Designing a minibinder against ubiquitin-related modifier 1 homolog

The target is ubiquitin-related modifier 1 homolog from Ceratosolen solmsi marchali.

Target sequence: MTECSDKLPLTIEFGGGVELLLYDKIKKHNISLPGDRIWTLGDLVLWLKNNMIKERCELFIQNDTVRPGILVLVNDADWELLGQTKYVLQPHDSVLFISTLHGG

Starting minibinder sequence: SRIRLSPELRRLVRYLIRLLDNGDPDGEFNFDDEGNTRAIIRRFEAFLATADGEERAQAARLLRIFRRFIRARKA

Structure prediction before any mutation:
């Protein structure tokens, strides 16, 4: 029962203005989630909302998923090819949230 | 266990990321130049002509995003 790592290391990146919603407004983050449970991409999105999004979370999350118009890439692959929110995160995954929409 | 991206698709993906994040930060692509825009569209279309499966689906989605982005900047 101890095959799991203590940590789930991830690189999380934001772009296209999404980073402006964060407390620190920094684009690239190296984080470590508890490795003793399964993390889906959907779990990550809610974690980001509760831990890193400072304001206007509706510009990031809509209907318990990433807002339409934000492109989500895992290791450069479109999350739509990976099962979207059901994708199970792996150690050292790089996840990018980048807005594809321009206001106005 | 995950989708492997061919080198050309990865280049197109990385290019689109740079475009969406910073416009043209290195000055490599002038979006006011229709020739450059058409060249990028032709690269996506050329990839789509021979791609199949998951890579084709991703490239098609990325091309739609690129076209939308270009329309929004010209409006």
């Amino acid at each position: 029962m101890t095959e799991c790592s203590d940590k789930l290391p991830l690189t999380i990146e934001f772009g296209g203005g999404v980073e402006l919603l964060l407390y620190d407004k920094i684009k690239k983050h190296n984080i470590s989630l508890p490795g003793d449970r399964i993390w889906t991409l959907g779990d990550l999105v809610l974690w980001l909302k509760n831990n890193m999004i400072k304001e206007r979370c509706e510009l990031f999350i809509q209907n318990d998923t990433v807002r339409p118009g934000i492109l989500v890439l895992v290791n450069d692959a479109d999350w739509e090819l990976l099962g979207q929110t059901k994708y199970v995160l792996q150690p050292h995954d790089s996840v990018l949230f980048i807005s594809t929409l321009h206001g106005g | 266990s995950r989708i492997r991206l061919s080198p050309e698709l990865r280049r197109l993906v990385r290019y689109l990321i740079r475009l969406l994040d910073n416009g043209d930060p290195d000055g490599e692509f002038n979006f006011d130049d229709e020739g450059n825009t058409r060249a990028i569209i032709r690269r996506f279309e050329a990839f789509l002509a021979t791609a199949d499966g998951e890579e084709r689906a991703q490239a098609a989605r990325l091309l739609r995003i690129f076209r939308r982005f270009i329309r929004a900047r010209k409006a």

Every structure and every outcome described here was computed, not measured in a laboratory.

The first variant carries one mutation, R2H, in the loop that leads into the binder's first helix. In the starting design, which is the first incumbent, the binder's R2 lies against Q90 of the target. The mutation is predicted to be neutral, and the incumbent stays. H2 leaves Q90 and only grazes the target's Y87. The likely reading is that R2's contact with Q90, a neutral residue offering no charge to pair with, contributes little.

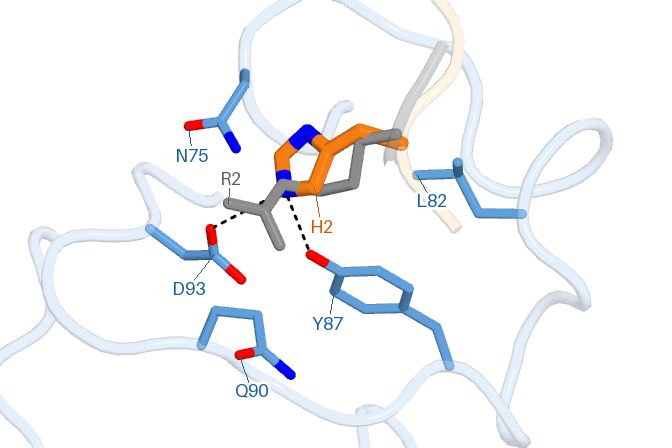
R2H at the binder's N-terminal loop, with the old side chain in gray, the new one in orange and target residues N75, L82, Y87, Q90 and D93 in blue. Each close-up shows one of several predicted models, with close polar atoms joined by dashes; the text follows the consensus of the predictions, so the two can differ.

The next variant tests the same position with R2K, which keeps the positive charge on a different side chain. The residue being replaced is again the arginine resting on the target's Q90. Predicted affinity is essentially unchanged, so R2 remains. K2 makes no lasting contact with the target at all, which fits the idea that this position sits at the margin of the interface and tolerates change.

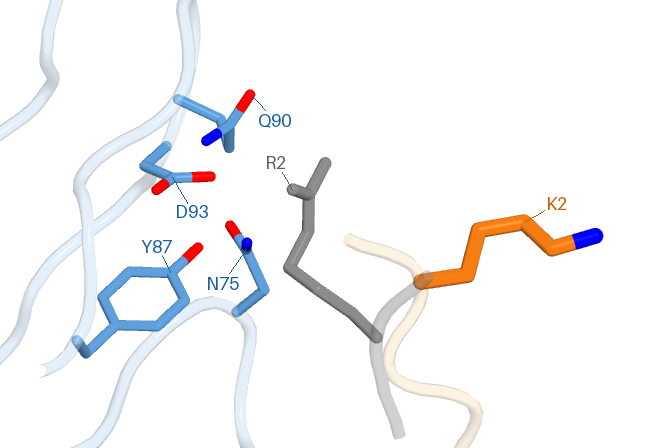
R2K in the same loop, with target residues N75, Y87, Q90 and D93.

The third variant joins R2H + D21R. D21 sits in the loop just after helix 1, where it hydrogen-bonds to the backbone of the target's G16, forms a salt bridge with the target's K27 and packs against I98, although it also lies near the like-charged E19. The modelled interaction gets weaker, and both mutations are dropped. The model does not settle on a placement for either new side chain, so there are no new contacts to read. Since R2H alone is neutral, D21R is the likelier cause: arginine would bring a positive charge towards the positive K27.

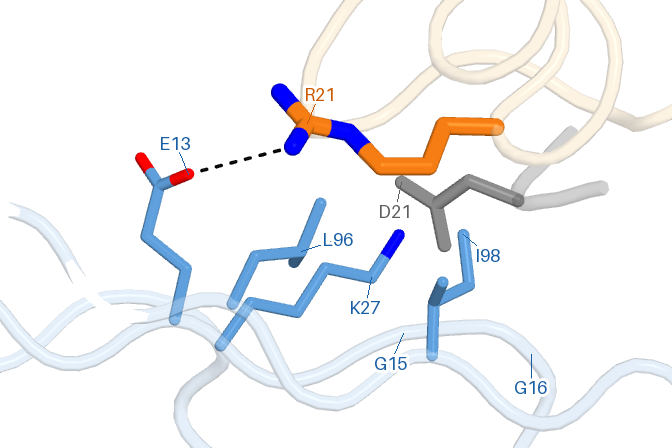
D21R in the loop after helix 1, with target residues E13, G15, G16, K27, L96 and I98.

Next comes Q58I + R68F + A72V, all on helix 3. Q58 hydrogen-bonds to the backbone of the target's D76 and packs on A77, D78 and L81; R68 just brushes L101, and A72 has no lasting contact. By the model, this variant is much less likely to bind, and the incumbent stands. The new side chains have no reliable placement. Isoleucine's side chain cannot form hydrogen bonds, so the loss of Q58's bond is a plausible contributor, but three mutations arrive together and none can be blamed alone.

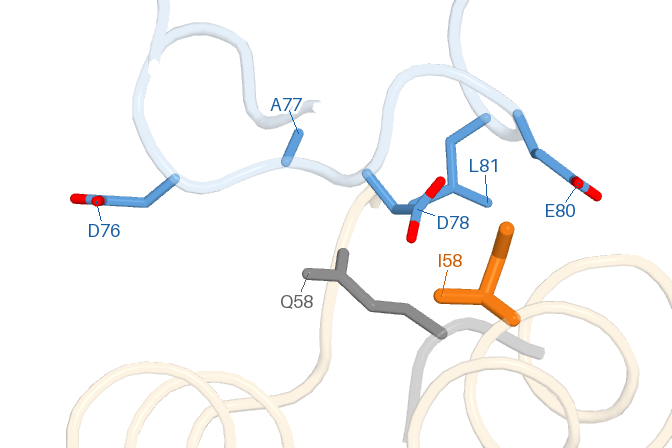
Q58I on helix 3, with target residues D76, A77, D78, E80 and L81.

The following variant is I17V + D24Q. I17, on helix 1, packs on the target's L73 and L96, while D24, in the loop beyond that helix, has no lasting target contact. Predicted affinity rises, and both mutations are carried forward. V17 keeps its contact with L96 but gives up L73, Q24 still touches nothing steadily, and the binder's R10 gains a hydrogen bond to the backbone of the target's N75. Perhaps the smaller valine lets helix 1 sit slightly better, but the pair was not separated.

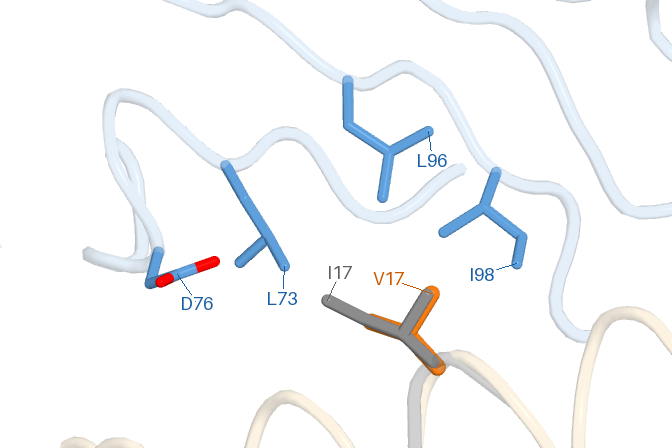
I17V on helix 1, with target residues L73, D76, L96 and I98.

With V17 and Q24 in place, the next variant is V13I + R14L, two neighbours on helix 1. V13 packs on the target's D76, and R14 both packs on D76 and forms a salt bridge with it. The predicted effect is strongly negative, and neither mutation is kept. I13 only skims L73 and D76, L14 has no lasting contact, and the binder's R10 loses its packing on D76. Leucine carries no charge to pair with the acidic D76, which probably matters, though the share owed to I13 is unknown.

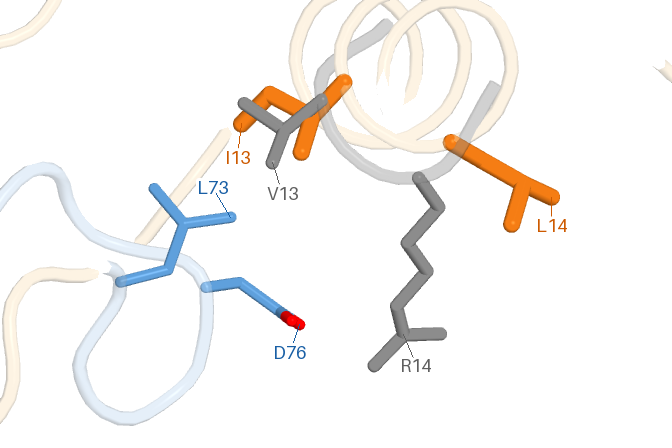
V13I and R14L on helix 1, with target residues L73 and D76.

Q58E + L62R returns to helix 3. Q58 has the contacts described before, with D76, A77, D78 and L81, and L62 packs on the target's L71. The combination is predicted to be strongly deleterious, so the incumbent is unchanged. Neither new side chain is placed with confidence. One inference is that E58 puts a negative charge beside the target's acidic D76 and D78; R62 also replaces a greasy side chain facing a leucine, and the two effects cannot be told apart.

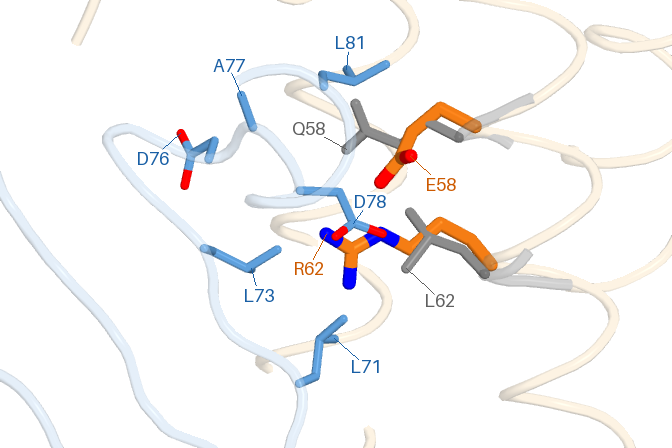
Q58E and L62R, with the variant laid onto the earlier design's pose and target residues L71, L73, D76, A77, D78 and L81.

The next variant pairs S1M + Q58I. S1, at the very start of the chain, only grazes the target's Y87 and Q90, while Q58 again holds the backbone of D76 and packs on A77, D78 and L81. Predicted affinity falls steeply, and both residues revert. The model gives no dependable position for either replacement. This is the second large predicted loss containing Q58I, each time with different companions, which strengthens the suspicion that a purely greasy side chain is a poor fit here.

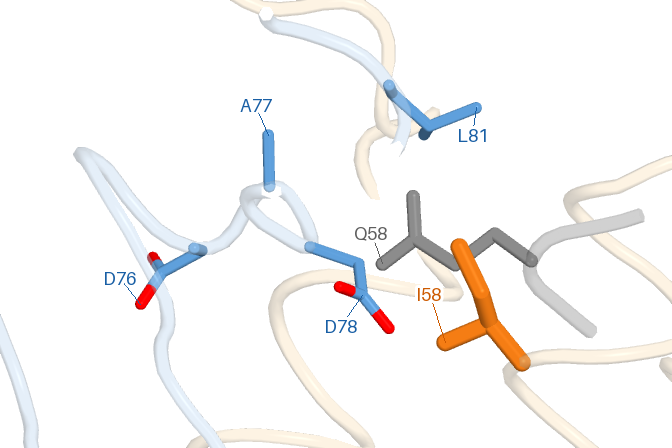
Q58I on helix 3, with target residues D76, A77, D78 and L81.

R10T + R61H changes two arginines on different helices. R10, on helix 1, hydrogen-bonds to the backbone of the target's N75 and packs on D76 while forming a salt bridge with it; R61, on helix 3, packs on D78 and E80 and pairs with both charges. The model expects weaker binding, and the arginines stay. T10 merely grazes D76, and H61 packs on D78 alone. The binder's F69 picks up packing on T100, which evidently does not compensate. Losing salt bridges at both places is the probable reason.

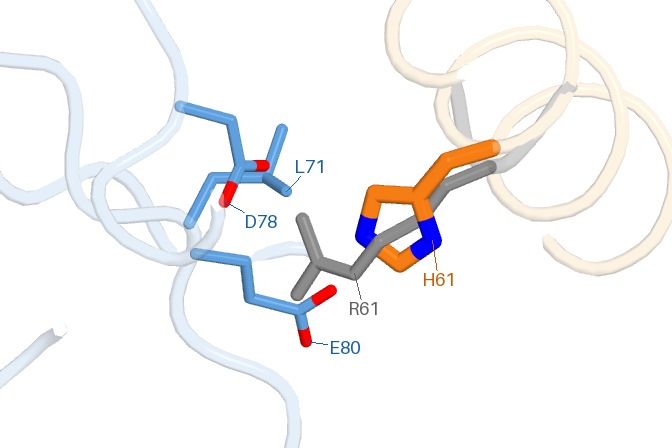
R61H on helix 3, with target residues L71, D78 and E80.

Position 61 changes again in P25I + R61M. P25 lies in a loop without lasting target contact, and R61 makes the same paired contacts with D78 and E80. The variant is less likely to bind, by the model, and is set aside. I25 still touches nothing steadily, M61 packs only on D78, and the whole pose shifts. Methionine has no charge to offer D78 and E80, a plausible cause, although P25I may have helped to move the pose.

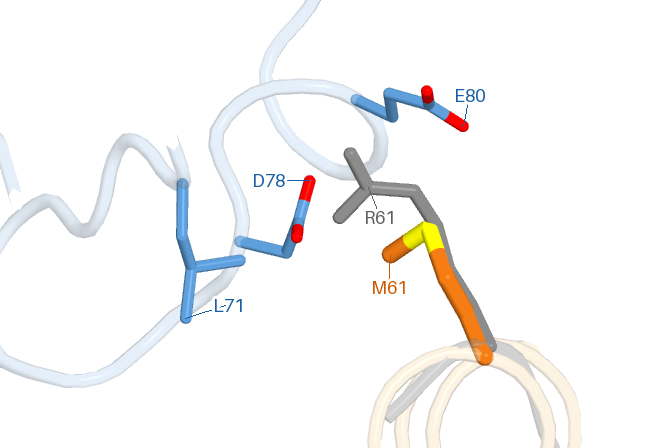
R61M on helix 3, with target residues L71, D78 and E80.

The next variant combines S1W + R14E + F69Y. S1 grazes Y87 and Q90 of the target, R14 packs on D76 and forms a salt bridge with it, and F69, towards the end of helix 3, packs on H102. The modelled interaction gets far weaker, and the incumbent is retained. None of the three new side chains settles into a trustworthy position. Glutamate at 14 would set a negative charge against the negative D76, a reasonable suspect, but not an isolated one.

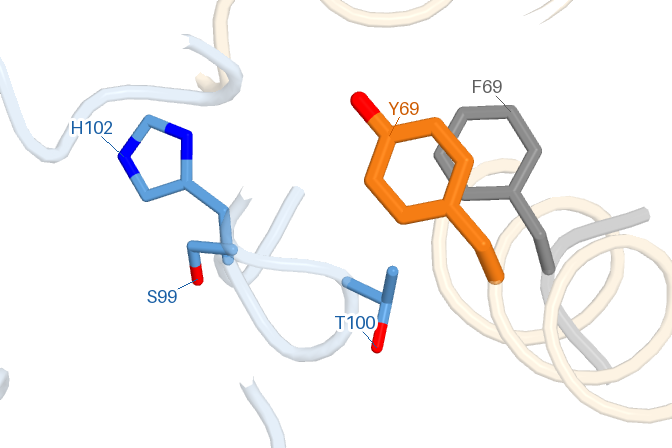
F69Y on helix 3, with target residues S99, T100 and H102.

V13T comes alone. V13 packs on the target's D76 from helix 1. The mutation is predicted to be beneficial, and T13 joins V17 and Q24 in the incumbent. Its contacts look modest, a light touch on the target's L73 and D76, so they do not fully explain the gain. Threonine is close to valine in size but more polar, which may suit a place beside a charged aspartate.

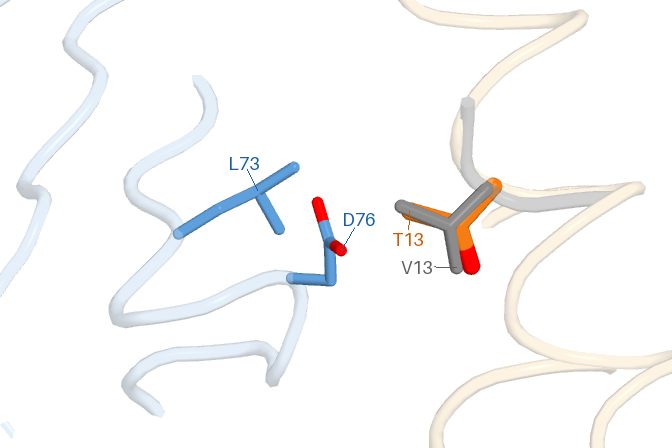
V13T on helix 1, with target residues L73 and D76.

R10H + L20Y + L62F brings in three aromatic side chains. R10 has its hydrogen bond to the N75 backbone and its salt bridge and packing with D76; L20, at the end of helix 1, packs on the target's I98 and T100; L62 packs on L71. Predicted affinity drops sharply, and all three are rejected. Yet contacts are added: Y20 reaches G16 as well as I98 and T100, F62 touches L71, L73 and D78, and H10 hydrogen-bonds to D76 and packs on it. Meanwhile the binder's D21 loses its hydrogen bond to the backbone of G16. The added bulk may disturb better contacts nearby, so more touching is not necessarily better.

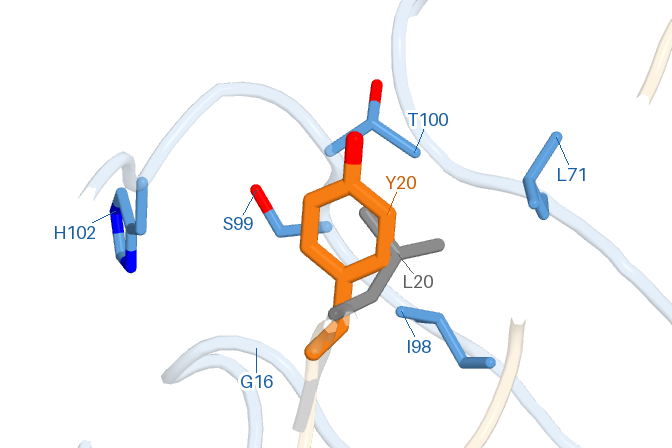
L20Y at the end of helix 1, with target residues G16, L71, I98, S99, T100 and H102.

D21F + N22S alters the loop after helix 1. D21 binds the backbone of G16, pairs with K27 and packs on I98, despite E19 nearby; N22 has no lasting contact. The predicted effect is strongly negative, and D21 and N22 return. F21 packs on the target's G15, L96 and I98, while S22 touches nothing steadily. Phenylalanine gains greasy contact but cannot pair with K27's charge, which probably costs more than the packing returns.

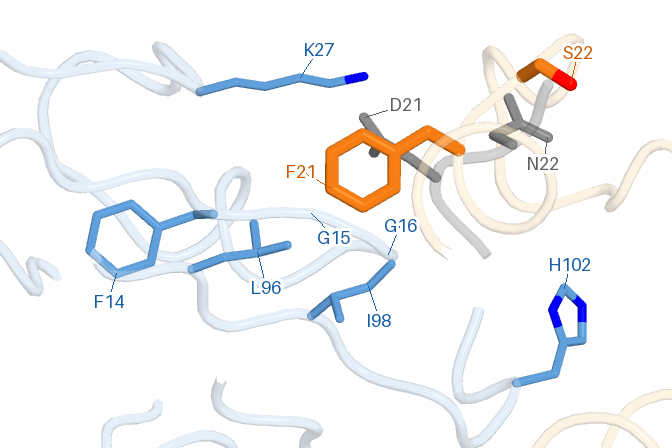
D21F and N22S in the loop after helix 1, with target residues F14, G15, G16, K27, L96, I98 and H102.

L20R + D21K puts two positive charges side by side. The outgoing L20 packs on I98 and T100, and the outgoing D21 makes its usual contacts with G16, K27 and I98. By the model, binding becomes much less likely, and the incumbent holds. R20 keeps only I98, and K21 finds a new salt bridge with the target's E13. Even so, the binder's Q58 loses its packing on A77 and L81. The likely problem is charge: K21 can no longer pair with K27, which is itself positive.

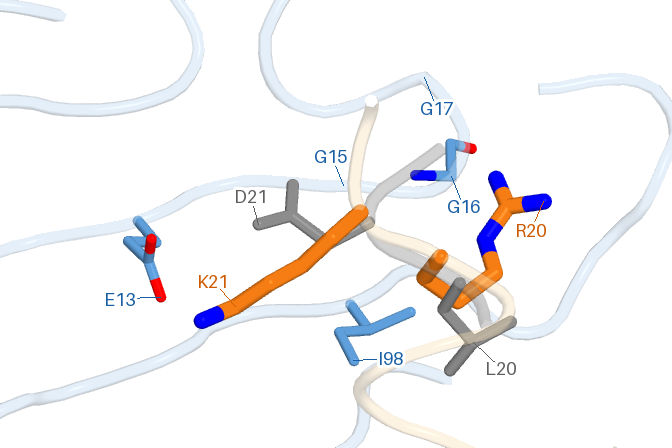
L20R and D21K, with the old binder laid onto the new pose and target residues E13, G15, G16, G17 and I98.

The next variant is I3W + Q58H. I3, in the N-terminal loop, packs on the target's L81 and L82; Q58 now hydrogen-bonds to the backbone of both D76 and D78 and packs on A77, D78 and L81. The pair is predicted to be strongly deleterious and goes no further. W3 loses lasting contact altogether. H58 still hydrogen-bonds to D78 and packs on D78 and L81, but its link to the D76 backbone is gone, as is the salt bridge from the binder's R10 to D76. Tryptophan may simply be too large for I3's place, though H58 could be equally responsible.

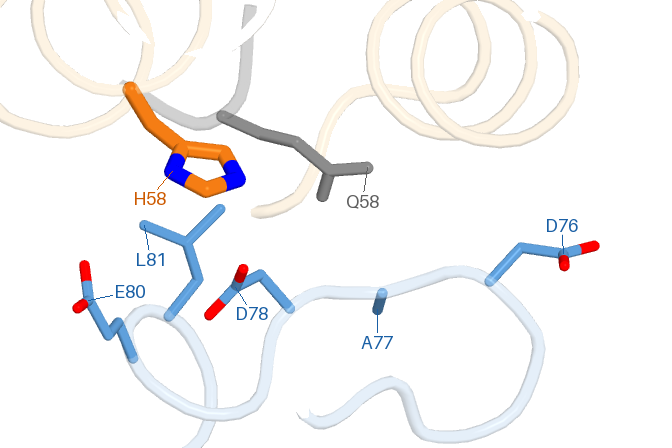
Q58H on helix 3, with target residues D76, A77, D78, E80 and L81.

Q58Y + R68V follows. Q58 has the same two backbone hydrogen bonds and the same packing, while R68 has no lasting contact in the incumbent. The modelled interaction weakens greatly, and Q58 and R68 are restored. Y58 packs on D78 and L81 but makes neither hydrogen bond, and V68 touches nothing steadily. The binder's L5 also lets go of D76, and D21 loses the backbone of G16. Tyrosine's larger ring probably cannot replace what glutamine does here.

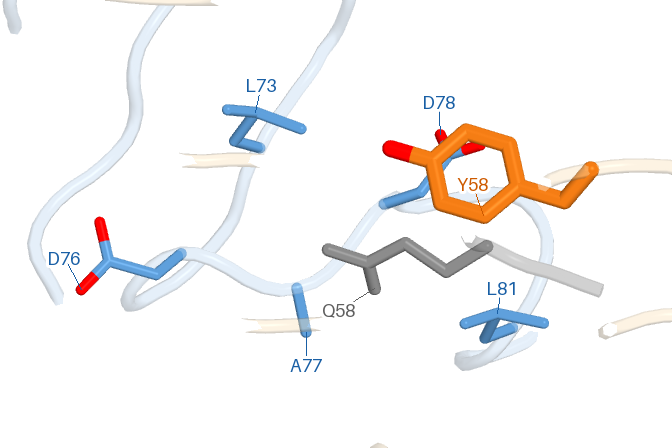
Q58Y on helix 3, with target residues L73, D76, A77, D78 and L81.

E54P + L62H + R73M spans helix 3. E54, at its start, packs on the target's L81; L62, in its middle, packs on L71; R73, near its end, has no lasting contact. Predicted affinity rises, and all three mutations enter the incumbent. P54 keeps L81, H62 exchanges L71 for a hydrogen bond to D78, and M73 packs on H102. The binder's F69 adds packing on T100, while R61 loses its packing on D78. A polar side chain near the acidic D78 and a greasy one against H102 both look favourable, but the credit cannot be divided.

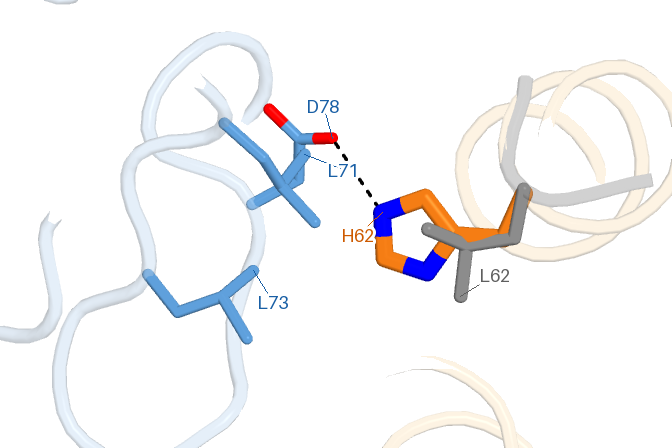
L62H on helix 3, with target residues L71, L73 and D78.

S1Q + I3V + A46R touches two regions. S1 and A46, the latter on helix 2, have no lasting target contact; I3 packs on L82. The predicted effect is neutral, and the incumbent keeps its own residues. V3 still packs on L82, and Q1 and R46 remain without steady contact. Valine is greasy like isoleucine, which probably explains why so little changes.

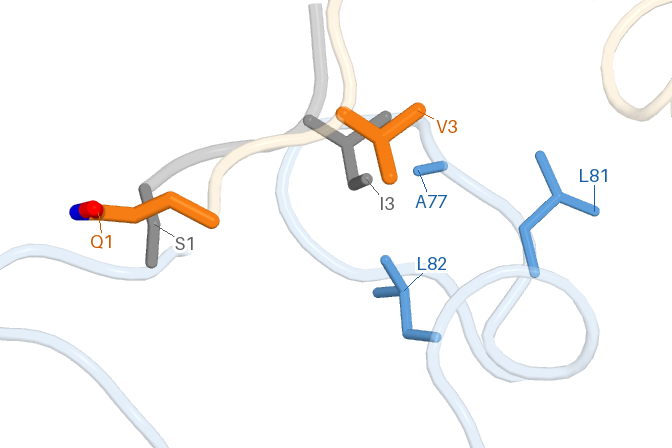
I3V and S1Q in the N-terminal loop, with target residues A77, L81 and L82.

The overall best is therefore the incumbent carrying I17V, D24Q, V13T, E54P, L62H and R73M. It is predicted to bind far better than the starting design, though whether it binds in reality is unknown.

Final minibinder sequence: SRIRLSPELRRLTRYLVRLLDNGQPDGEFNFDDEGNTRAIIRRFEAFLATADGPERAQAARHLRIFRRFIRAMKA

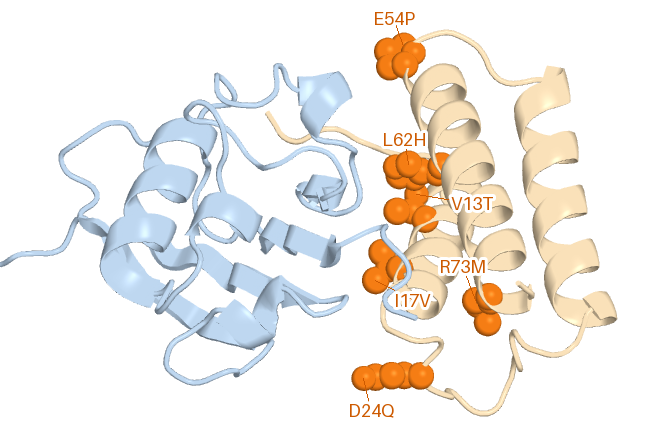
The whole final complex, with the target in pale blue, the binder in pale orange and the side chains that differ from the start shown as orange spheres.

What the predictions favor, above all, is a binder that answers the target's acidic stretch, D76, D78 and E80, with positive charge. The binder's R10, R14 and R61 do this, and every variant that replaces one of them is predicted to do worse, always with other mutations present. Acidic or greasy substitutes there are best avoided.

Position 58 favors glutamine, which hydrogen-bonds to the backbone of D76 and D78 while packing on A77, D78 and L81. Isoleucine, glutamate, histidine and tyrosine all appear in variants with large predicted losses, though never alone. Position 62 accepts histidine near D78; arginine and phenylalanine there occur only in losing combinations.

Position 21 favors aspartate, which suits the target's K27 and the backbone of G16. Arginine, lysine and phenylalanine all accompany predicted losses, and the case against arginine is the clearest, because its companion is neutral alone.

Greasy side chains of moderate size suit the rest: leucine at 20 against I98 and T100, valine at 17 against L96, isoleucine or valine at 3 against L82, and leucine at 5 against D76 and A77. At 13, threonine is the one gain seen in isolation. Near the end of helix 3, F69 and M73 pack on H102. Larger side chains at 3 and 20 appear only in losing combinations, so extra bulk deserves caution. Position 2, at the margin, matters little.